Binder design against a Bacillus antiterminator Q family protein

Target: METRRYTGDEAASDLIIDLKEAIRLAKLTDKQRDVLQLHYVFGYKQREIGAQLGIERSVVSRHLLAAEKKITKVYAHWSKLDRIGGYSI

Starting binder: QSEEDRLSKLIAAEMARALASVGEFKNAKELAEYVRRRLEKLERKFPDSEFVKEAVSKIKREIDESEDDYDELIGFLLKYILSYVFSQ

Computed backbone of the complex, before any changes:
């Protein structure tokens, strides 16, 4: 199994590849992915996203927060693997 | 492209490294101090760059506002790299 090469990432700083993999592993729902994309890729504010999707801004906020938490859990998992050093999966 | 683009990438890489290290810290203050140390080290590598100086100062202010709340600090780090990556 190819472990993510943490030393290579530190040396080369491959942010885009790492972030795309973290998003893939986060297993976002369709709504979470849509809200994430509208906000960060297309630059819409949360109210604009709510208007486009026909939902309240507070619902948009919950989807966005949930997506972000799922992605950070992937990074936290990678951090634990680095810390223990010997537990490749 | 420009020197500022290169320096922006280095800053974003430090933010991503901090996010990837999140499991190593007991609390938000320890994570915040790690991020400060990394950014100050980067600033010392580029002592004549007003761009780096201003960017680091701005990030430090955001960290100061979040250092008592682990979820808020982690959220800031993630939002920073998301915004960086998708502004390319």
């Amino acid at each position: 199994m190819e472990t993510r090469r943490y030393t290579g990432d530190e040396a080369a700083s491959d942010l885009i590849i790492d972030l795309k993999e973290a998003i893939r592993l986060a297993k976002l729902t369709d709504k979470q992915r849509d809200v994430l994309q509208l906000h960060y890729v297309f630059g819409y504010k949360q109210r604009e996203i709510g208007a486009q999707l026909g939902i309240e801004r507070s619902v948009v906020s919950r989807h966005l927060l949930a997506a972000e938490k799922k992605i950070t859990k992937v990074y936290a998992h990678w951090s634990k693997l680095d810390r223990i050093g010997g537990y490749s999966i | 492209q420009s020197e500022e683009d290169r320096l922006s990438k280095l800053i974003a890489a430090e933010m991503a490294r901090a996010l990837a290290s999140v499991g190593e810290f007991k609390n938000a203050k320890e994570l915040a101090e790690y991020v400060r140390r990394r950014l100050e080290k980067l600033e010392r590598k580029f002592p004549d760059s007003e761009f780096v100086k201003e960017a680091v100062s701005k990030i430090k202010r955001e960290i100061d506002e979040s250092e008592d709340d682990y979820d808020e600090l982690i959220g800031f780090l993630l939002k920073y790299i998301l915004s960086y990556v998708f502004s390319q």

All structures here are computed, and the effects on binding are estimates from those models, untested by experiment.

Design 1. With the swaps K79→R/S83→K, the binder is predicted to bind far better than the starting sequence. Both positions are in binder helix 4. K79 already lies against target E68, but arginine forms a salt bridge with it and also reaches target Y40. Binder S83 only grazes Y40, whereas lysine is long enough to rest against it. The charge pairing and the extra coverage of the tyrosine could both help, and their shares can't be separated. This becomes the baseline, meaning the best design so far, on which new swaps are made.

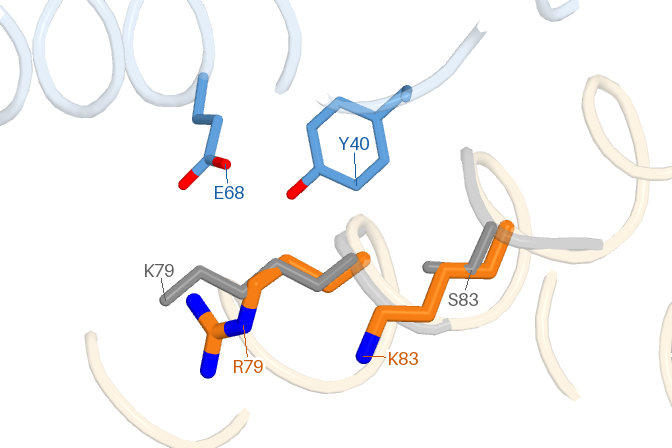
K79→R/S83→K beside target Y40 and E68, with old side chains in gray, new ones in orange and target residues in blue. In every panel, a dashed line is a polar contact in that particular model; the text follows the consensus of the predictions, so the two can differ.

Design 2. E24→N/L78→K gives a binder that is likely much looser than the baseline, going by the model. Binder E24, in helix 1, sits against target R83, while L78, in helix 4, nestles against target E68, I71 and T72. Neither replacement keeps a stable contact, and the binder docks differently. Putting a charge where leucine covers a partly nonpolar patch is a plausible cause, though both swaps are involved. The baseline stays.

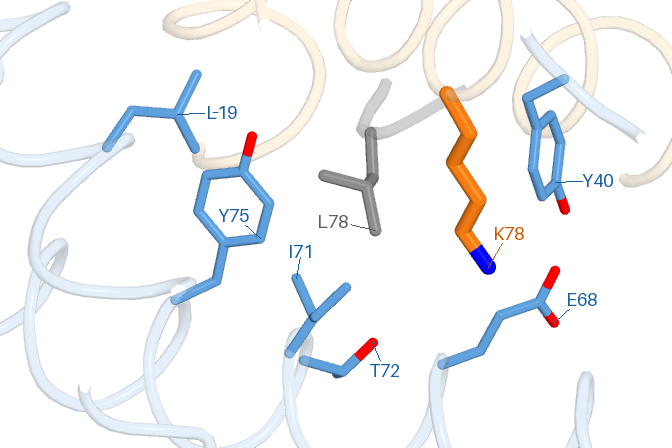
L78→K with target Y40, E68, I71 and T72 among its surroundings.

Design 3. Predicted affinity after E24→L alone is sharply reduced. Leucine still leans on target R83, so the contacts show little difference. My inference is that touching this arginine isn't enough, and that glutamate suits it by offering both reach and a negative charge. E24 is retained.

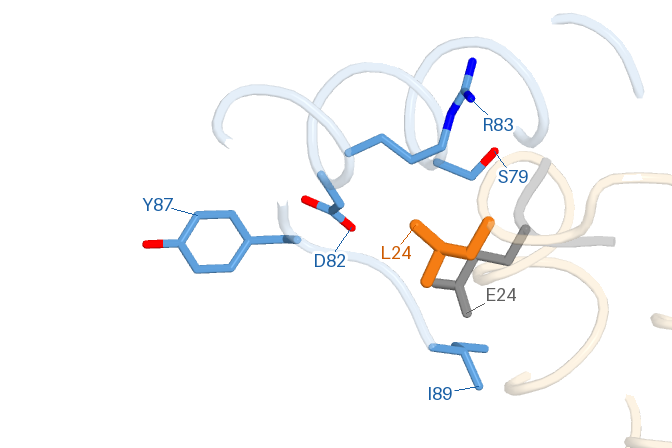
E24→L near target S79, D82 and R83.

Design 4. As for A16→P/A20→G, the binder ends up with weaker predicted binding. In helix 1, proline keeps alanine's contact with target L15 and adds target Y75, and glycine preserves the backbone hydrogen bond to target S79. Binder E24 even gains a salt bridge to target R83. However, binder V22 comes off target A76, binder G23 loses its backbone hydrogen bond to S79, and binder L78 leaves target T72. Proline and glycine both tend to destabilize helices, which may explain the poorer seating. Neither is kept.

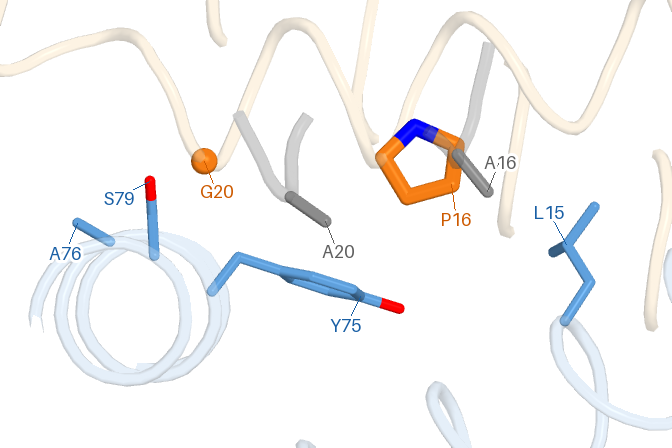
A16→P/A20→G with target L15, Y75, A76 and S79.

Design 5. S21→T makes the binder likely looser than the baseline in the model. Serine and threonine alike only brush target S79 from helix 1, so the contacts don't explain the drop. S21 stays.

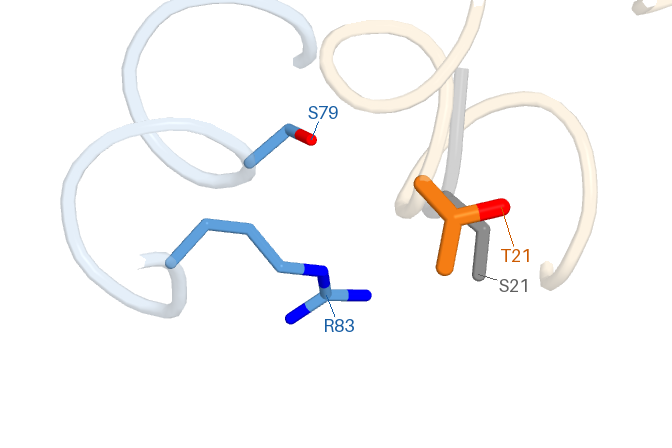
S21→T next to target S79 and R83.

Design 6. After A12→L/K83→M, computed affinity falls a long way. Leucine in helix 1 turns a glancing contact with target L15 into real packing, and methionine in helix 4 lies on target Y40 as lysine does. Binder A16 picks up target Y6, but binder Y84 loses L15. The leucine may be displacing Y84, or the lysine's charge may matter, and this pair can't distinguish the two. Both swaps are dropped.

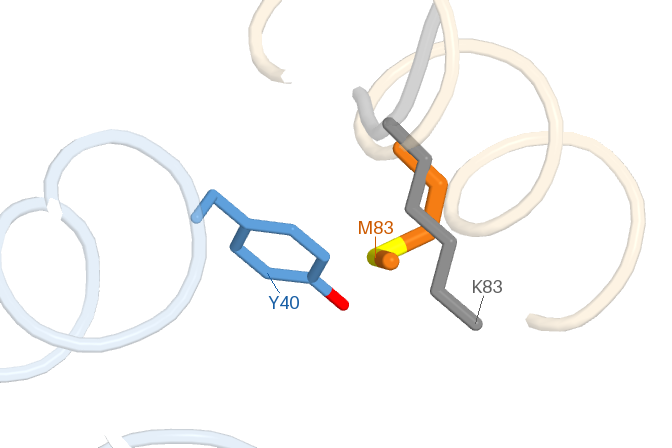
K83→M against target Y40.

Design 7. With S21→E/E24→D, the binder is expected to bind much worse. Glutamate at binder position 21 skims target S79 just as serine does, while the shorter aspartate at 24 forms a salt bridge with target R83. That looks attractive, but it doesn't carry the design. Aspartate's poor helix propensity or the added charge at 21 might be responsible, though the contacts show no clear cause. The baseline is unchanged.

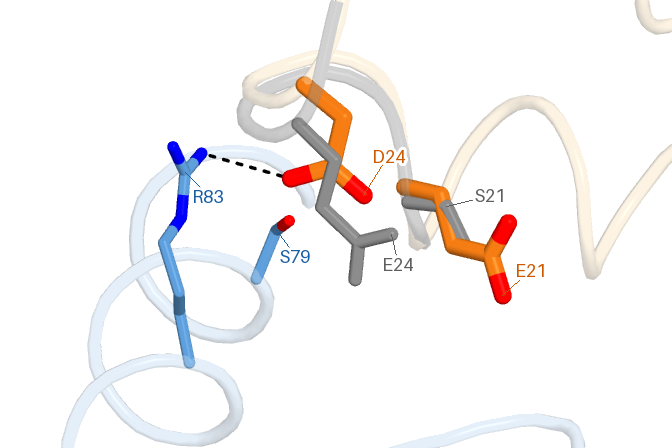
S21→E/E24→D alongside target S79 and R83.

Design 8. L78→K on its own leaves the binder likely far looser than the baseline, according to the model. Where leucine fits against target E68, I71 and T72, the lysine variant has no reliable docked position at all. This swap is therefore enough to upset the modeled complex without the E24→N of design 2. Despite the nearby glutamate, the site seems to need a hydrophobic side chain, probably because burying a charge is costly. L78 stays.

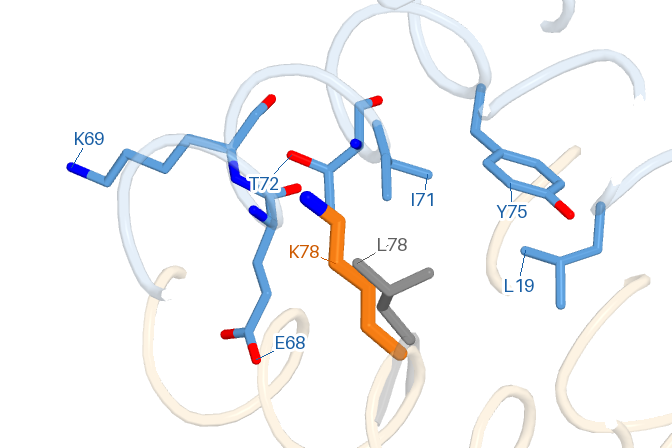
L78→K laid onto the baseline's pose, with target E68, I71 and T72 among the residues drawn.

Design 9. Predicted affinity after A20→F/R79→N is reduced. In helix 1, phenylalanine keeps the backbone hydrogen bond to target S79 and spreads across target R5, Y6, Y75 and W78, while binder A13 also gains Y6. In helix 4, asparagine touches and hydrogen bonds to target Y40 but gives up arginine's packing and salt bridge with target E68. Binder F86 also loses target I23. The losses around helix 4 may outweigh the new contacts, and the pair is not carried forward.

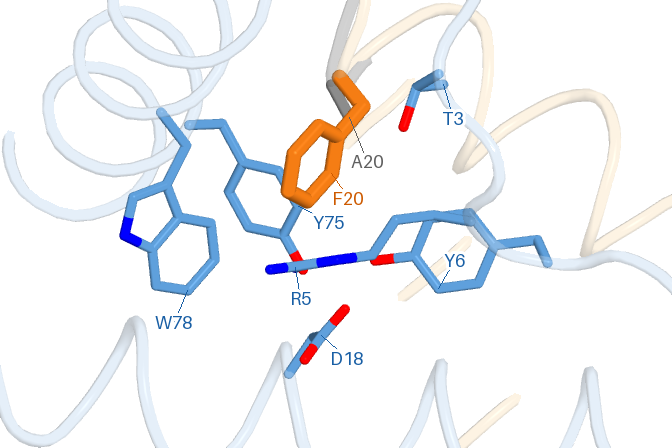
A20→F among target R5, Y6, Y75 and W78.

Design 10. As for A20→F by itself, the binder ends up binding better in the prediction. The ring again meets target R5, Y6, Y75 and W78, with the backbone bond to target S79 intact. Binder A16 gains Y6, and binder R17 hydrogen bonds to the backbone of R5. A large aromatic side chain apparently fills an aromatic-lined space that alanine leaves open. The comparison also points to R79→N as the liability in design 9. This is the new baseline.

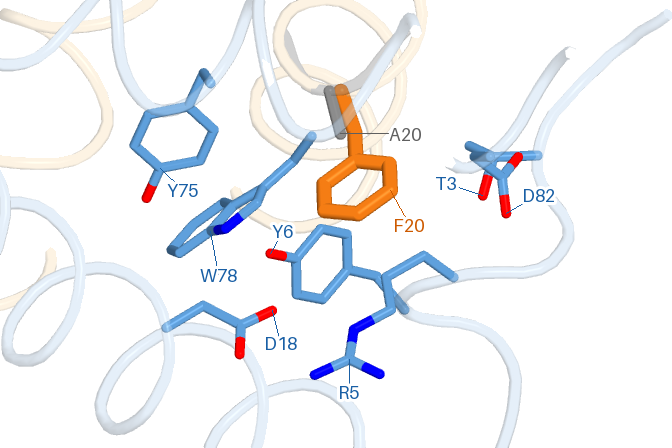
A20→F with target R5, Y6, D18, Y75 and W78 around it.

Design 11. K9→R/I74→F yields a binder modeled as much looser than the baseline. Arginine in helix 1 touches target A12, as lysine does. Phenylalanine in helix 4 keeps isoleucine's contact with target T72 and extends to target A76, while binder R17 loses its hydrogen bond to the target R5 backbone. The ring could be too bulky here, but these small contact changes don't account well for so large a drop. Neither swap is kept.

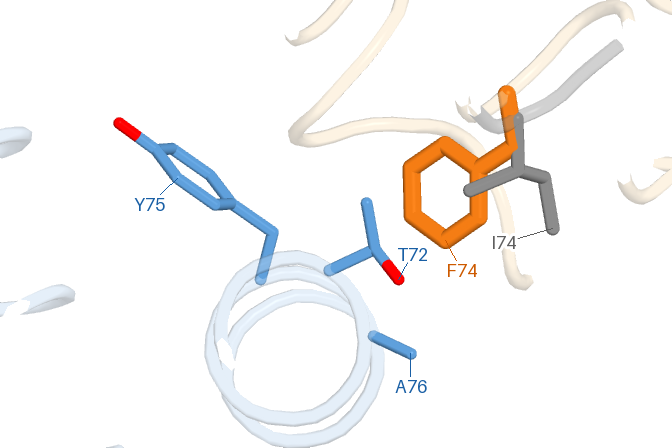
I74→F beside target T72, Y75 and A76.

Design 12. Computed affinity after R79→Y is greatly reduced. Tyrosine rests on target Y40 but abandons target E68, salt bridge included. Asparagine makes a similar trade in design 9, so contact with Y40 seems a poor substitute for a long, positive side chain paired with E68. R79 stays.

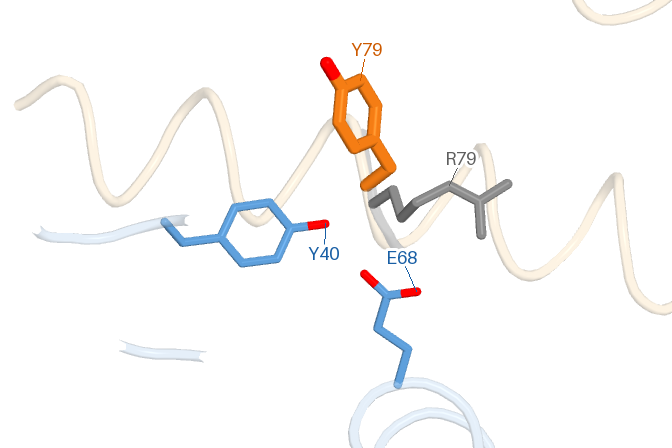
R79→Y with target Y40 and E68.

Design 13. With Y84→F/F86→G, the binder is predicted to bind about as well as before. Near the end of helix 4, F84 covers target L15 as tyrosine does. Glycine gives up F86's packing on target I23, Y40 and V41, keeping only a faint touch on Y40 and V41. Binder Q88 gains target I16, while binder F20 loses target Y6, binder V85 loses L15, and the salt bridge between binder D71 and target K69 disappears. The contacts don't explain why so much loss costs so little. F86 may matter less than it appears to, or F84 may compensate. With no clear gain, the baseline stands.

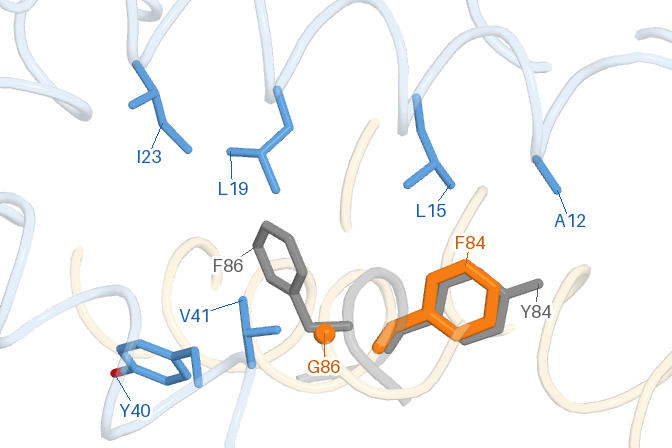
Y84→F/F86→G near target L15, I23, Y40 and V41.

Design 14. F20→S/Y34→A produces a binder that the model rates as far looser than the baseline. Serine keeps the backbone bond to target S79 but none of the ring's packing on target R5, Y6, Y75 and W78. The supporting contacts from binder A16 and R17 go too. In helix 2, alanine no longer reaches target E2 as Y34 does. Losing F20 should hurt, given design 10, although removing Y34 may contribute. Both aromatics stay.

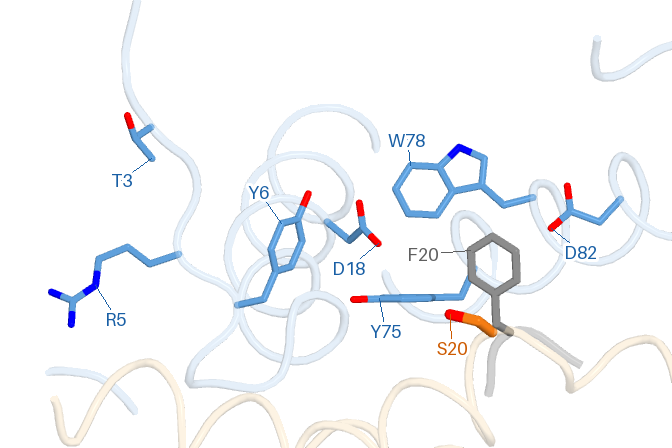
F20→S facing target R5, Y6, Y75 and W78.

Design 15. Predicted affinity after A12→G/Y34→E drops steeply. In the baseline, binder A12 just brushes target L15 and binder Y34 lies against target E2. The variant has no trustworthy pose, so there are no new contacts to inspect. Glycine could loosen helix 1, and glutamate could repel E2 or weaken the binder's own fold. The pair is discarded.

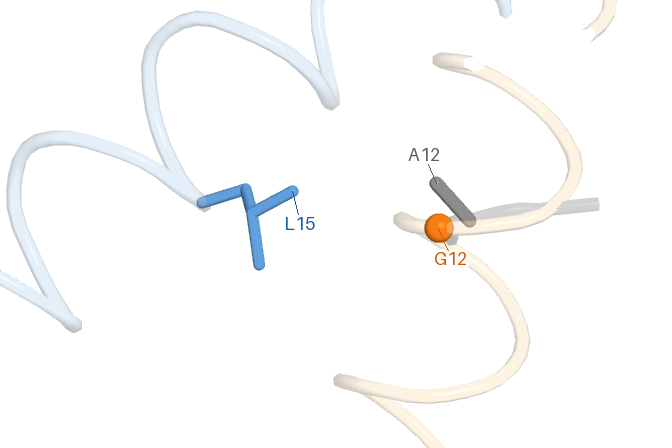
A12→G near target L15.

Design 16. As for G75→L/I81→L, the binder ends up with better predicted binding. Both swaps are in helix 4. Binder G75 has no lasting target contact, whereas leucine settles against target L65, E68 and K69. Position 81 goes from packing on target L15 to lightly touching target L15, L19 and Y75. Binder D71 loses its salt bridge to K69, and binder V85 loses L15. Leucine at 75 looks like the main benefit, since it covers new surface and favors a helix more than glycine does, but it isn't tested alone. Both swaps enter the baseline.

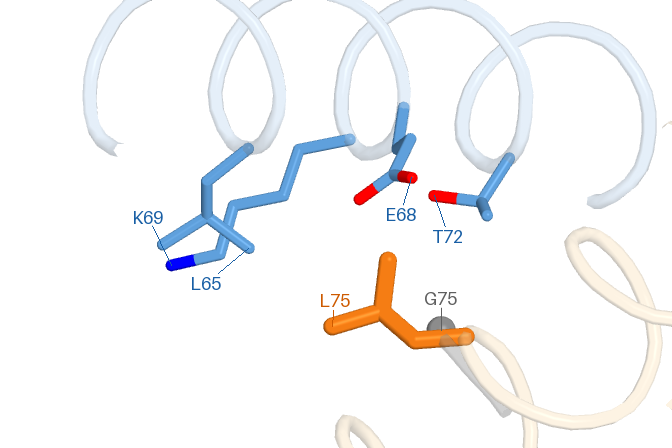
G75→L against target L65, E68, K69 and T72.

Design 17. E24→I/A28→P leaves the binder likely looser than the baseline, as modeled. Binder E24 lies on target R83 but also near the like charge of target D82. Isoleucine removes that possible repulsion, yet loses R83 and only grazes target M1 and S79. Position 28, in helix 2, makes no stable target contact either way, so any effect of proline is probably on the fold. The result fits a preference for glutamate at 24 without isolating it, and the baseline stays.

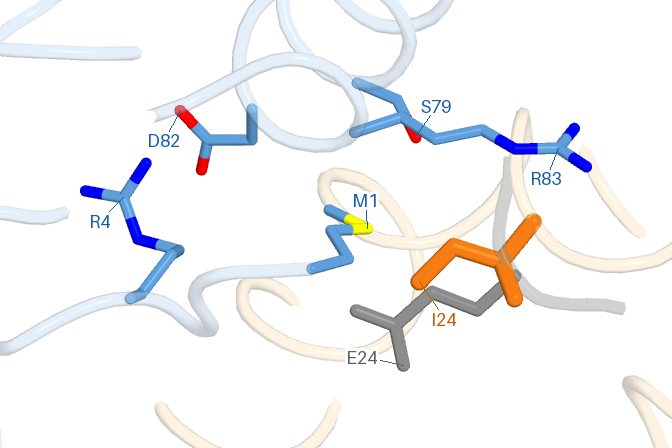
E24→I near target M1, S79, D82 and R83.

The best overall is design 16, which carries A20→F/G75→L/K79→R/I81→L/S83→K. It is predicted to bind far better than the starting binder, and its interface is modeled with confidence.

Final binder: QSEEDRLSKLIAAEMARALFSVGEFKNAKELAEYVRRRLEKLERKFPDSEFVKEAVSKIKREIDESEDDYDELILFLLRYLLKYVFSQ

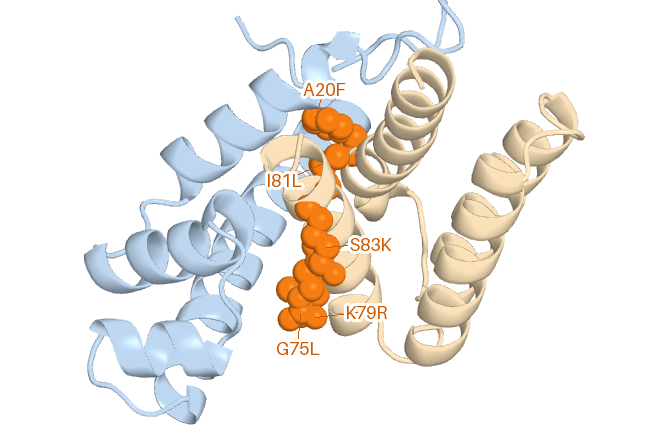
The final complex, with the target in pale blue, the binder in pale orange and side chains that differ from the start as orange spheres.

For this target, the predictions favor a largely hydrophobic face built from binder helices 1 and 4, with a few well-placed charges. On helix 1, they favor a large aromatic at 20. In the final model, F20 lies against target D18, Y75 and W78, so its earlier contacts with target R5 and Y6 look less dependable. Binder L19 and V22 cover target Y75 and A76, and the backbone at 20 and 23 hydrogen bonds to target S79. Glutamate at 24, beside target R83, fares better than every design that replaces it.

On helix 4, the models favor leucine at 78 against target E68, I71 and T72, and arginine at 79 paired with E68. Leucine at 75 over target L65, E68 and K69 and lysine at 83 on target Y40 are also favored, though each arrives with a partner swap. Binder I74, L82, Y84, V85 and F86 complete the hydrophobic face, with 84 and 86 tolerating a joint change.

The predictions argue against lysine at 78, neutral residues at 79, a small side chain at 20 and threonine at 21. More tentatively, since these appear only in pairs, they discourage proline or glycine swaps in helix 1, extra bulk at 12 or 74, and removing Y34.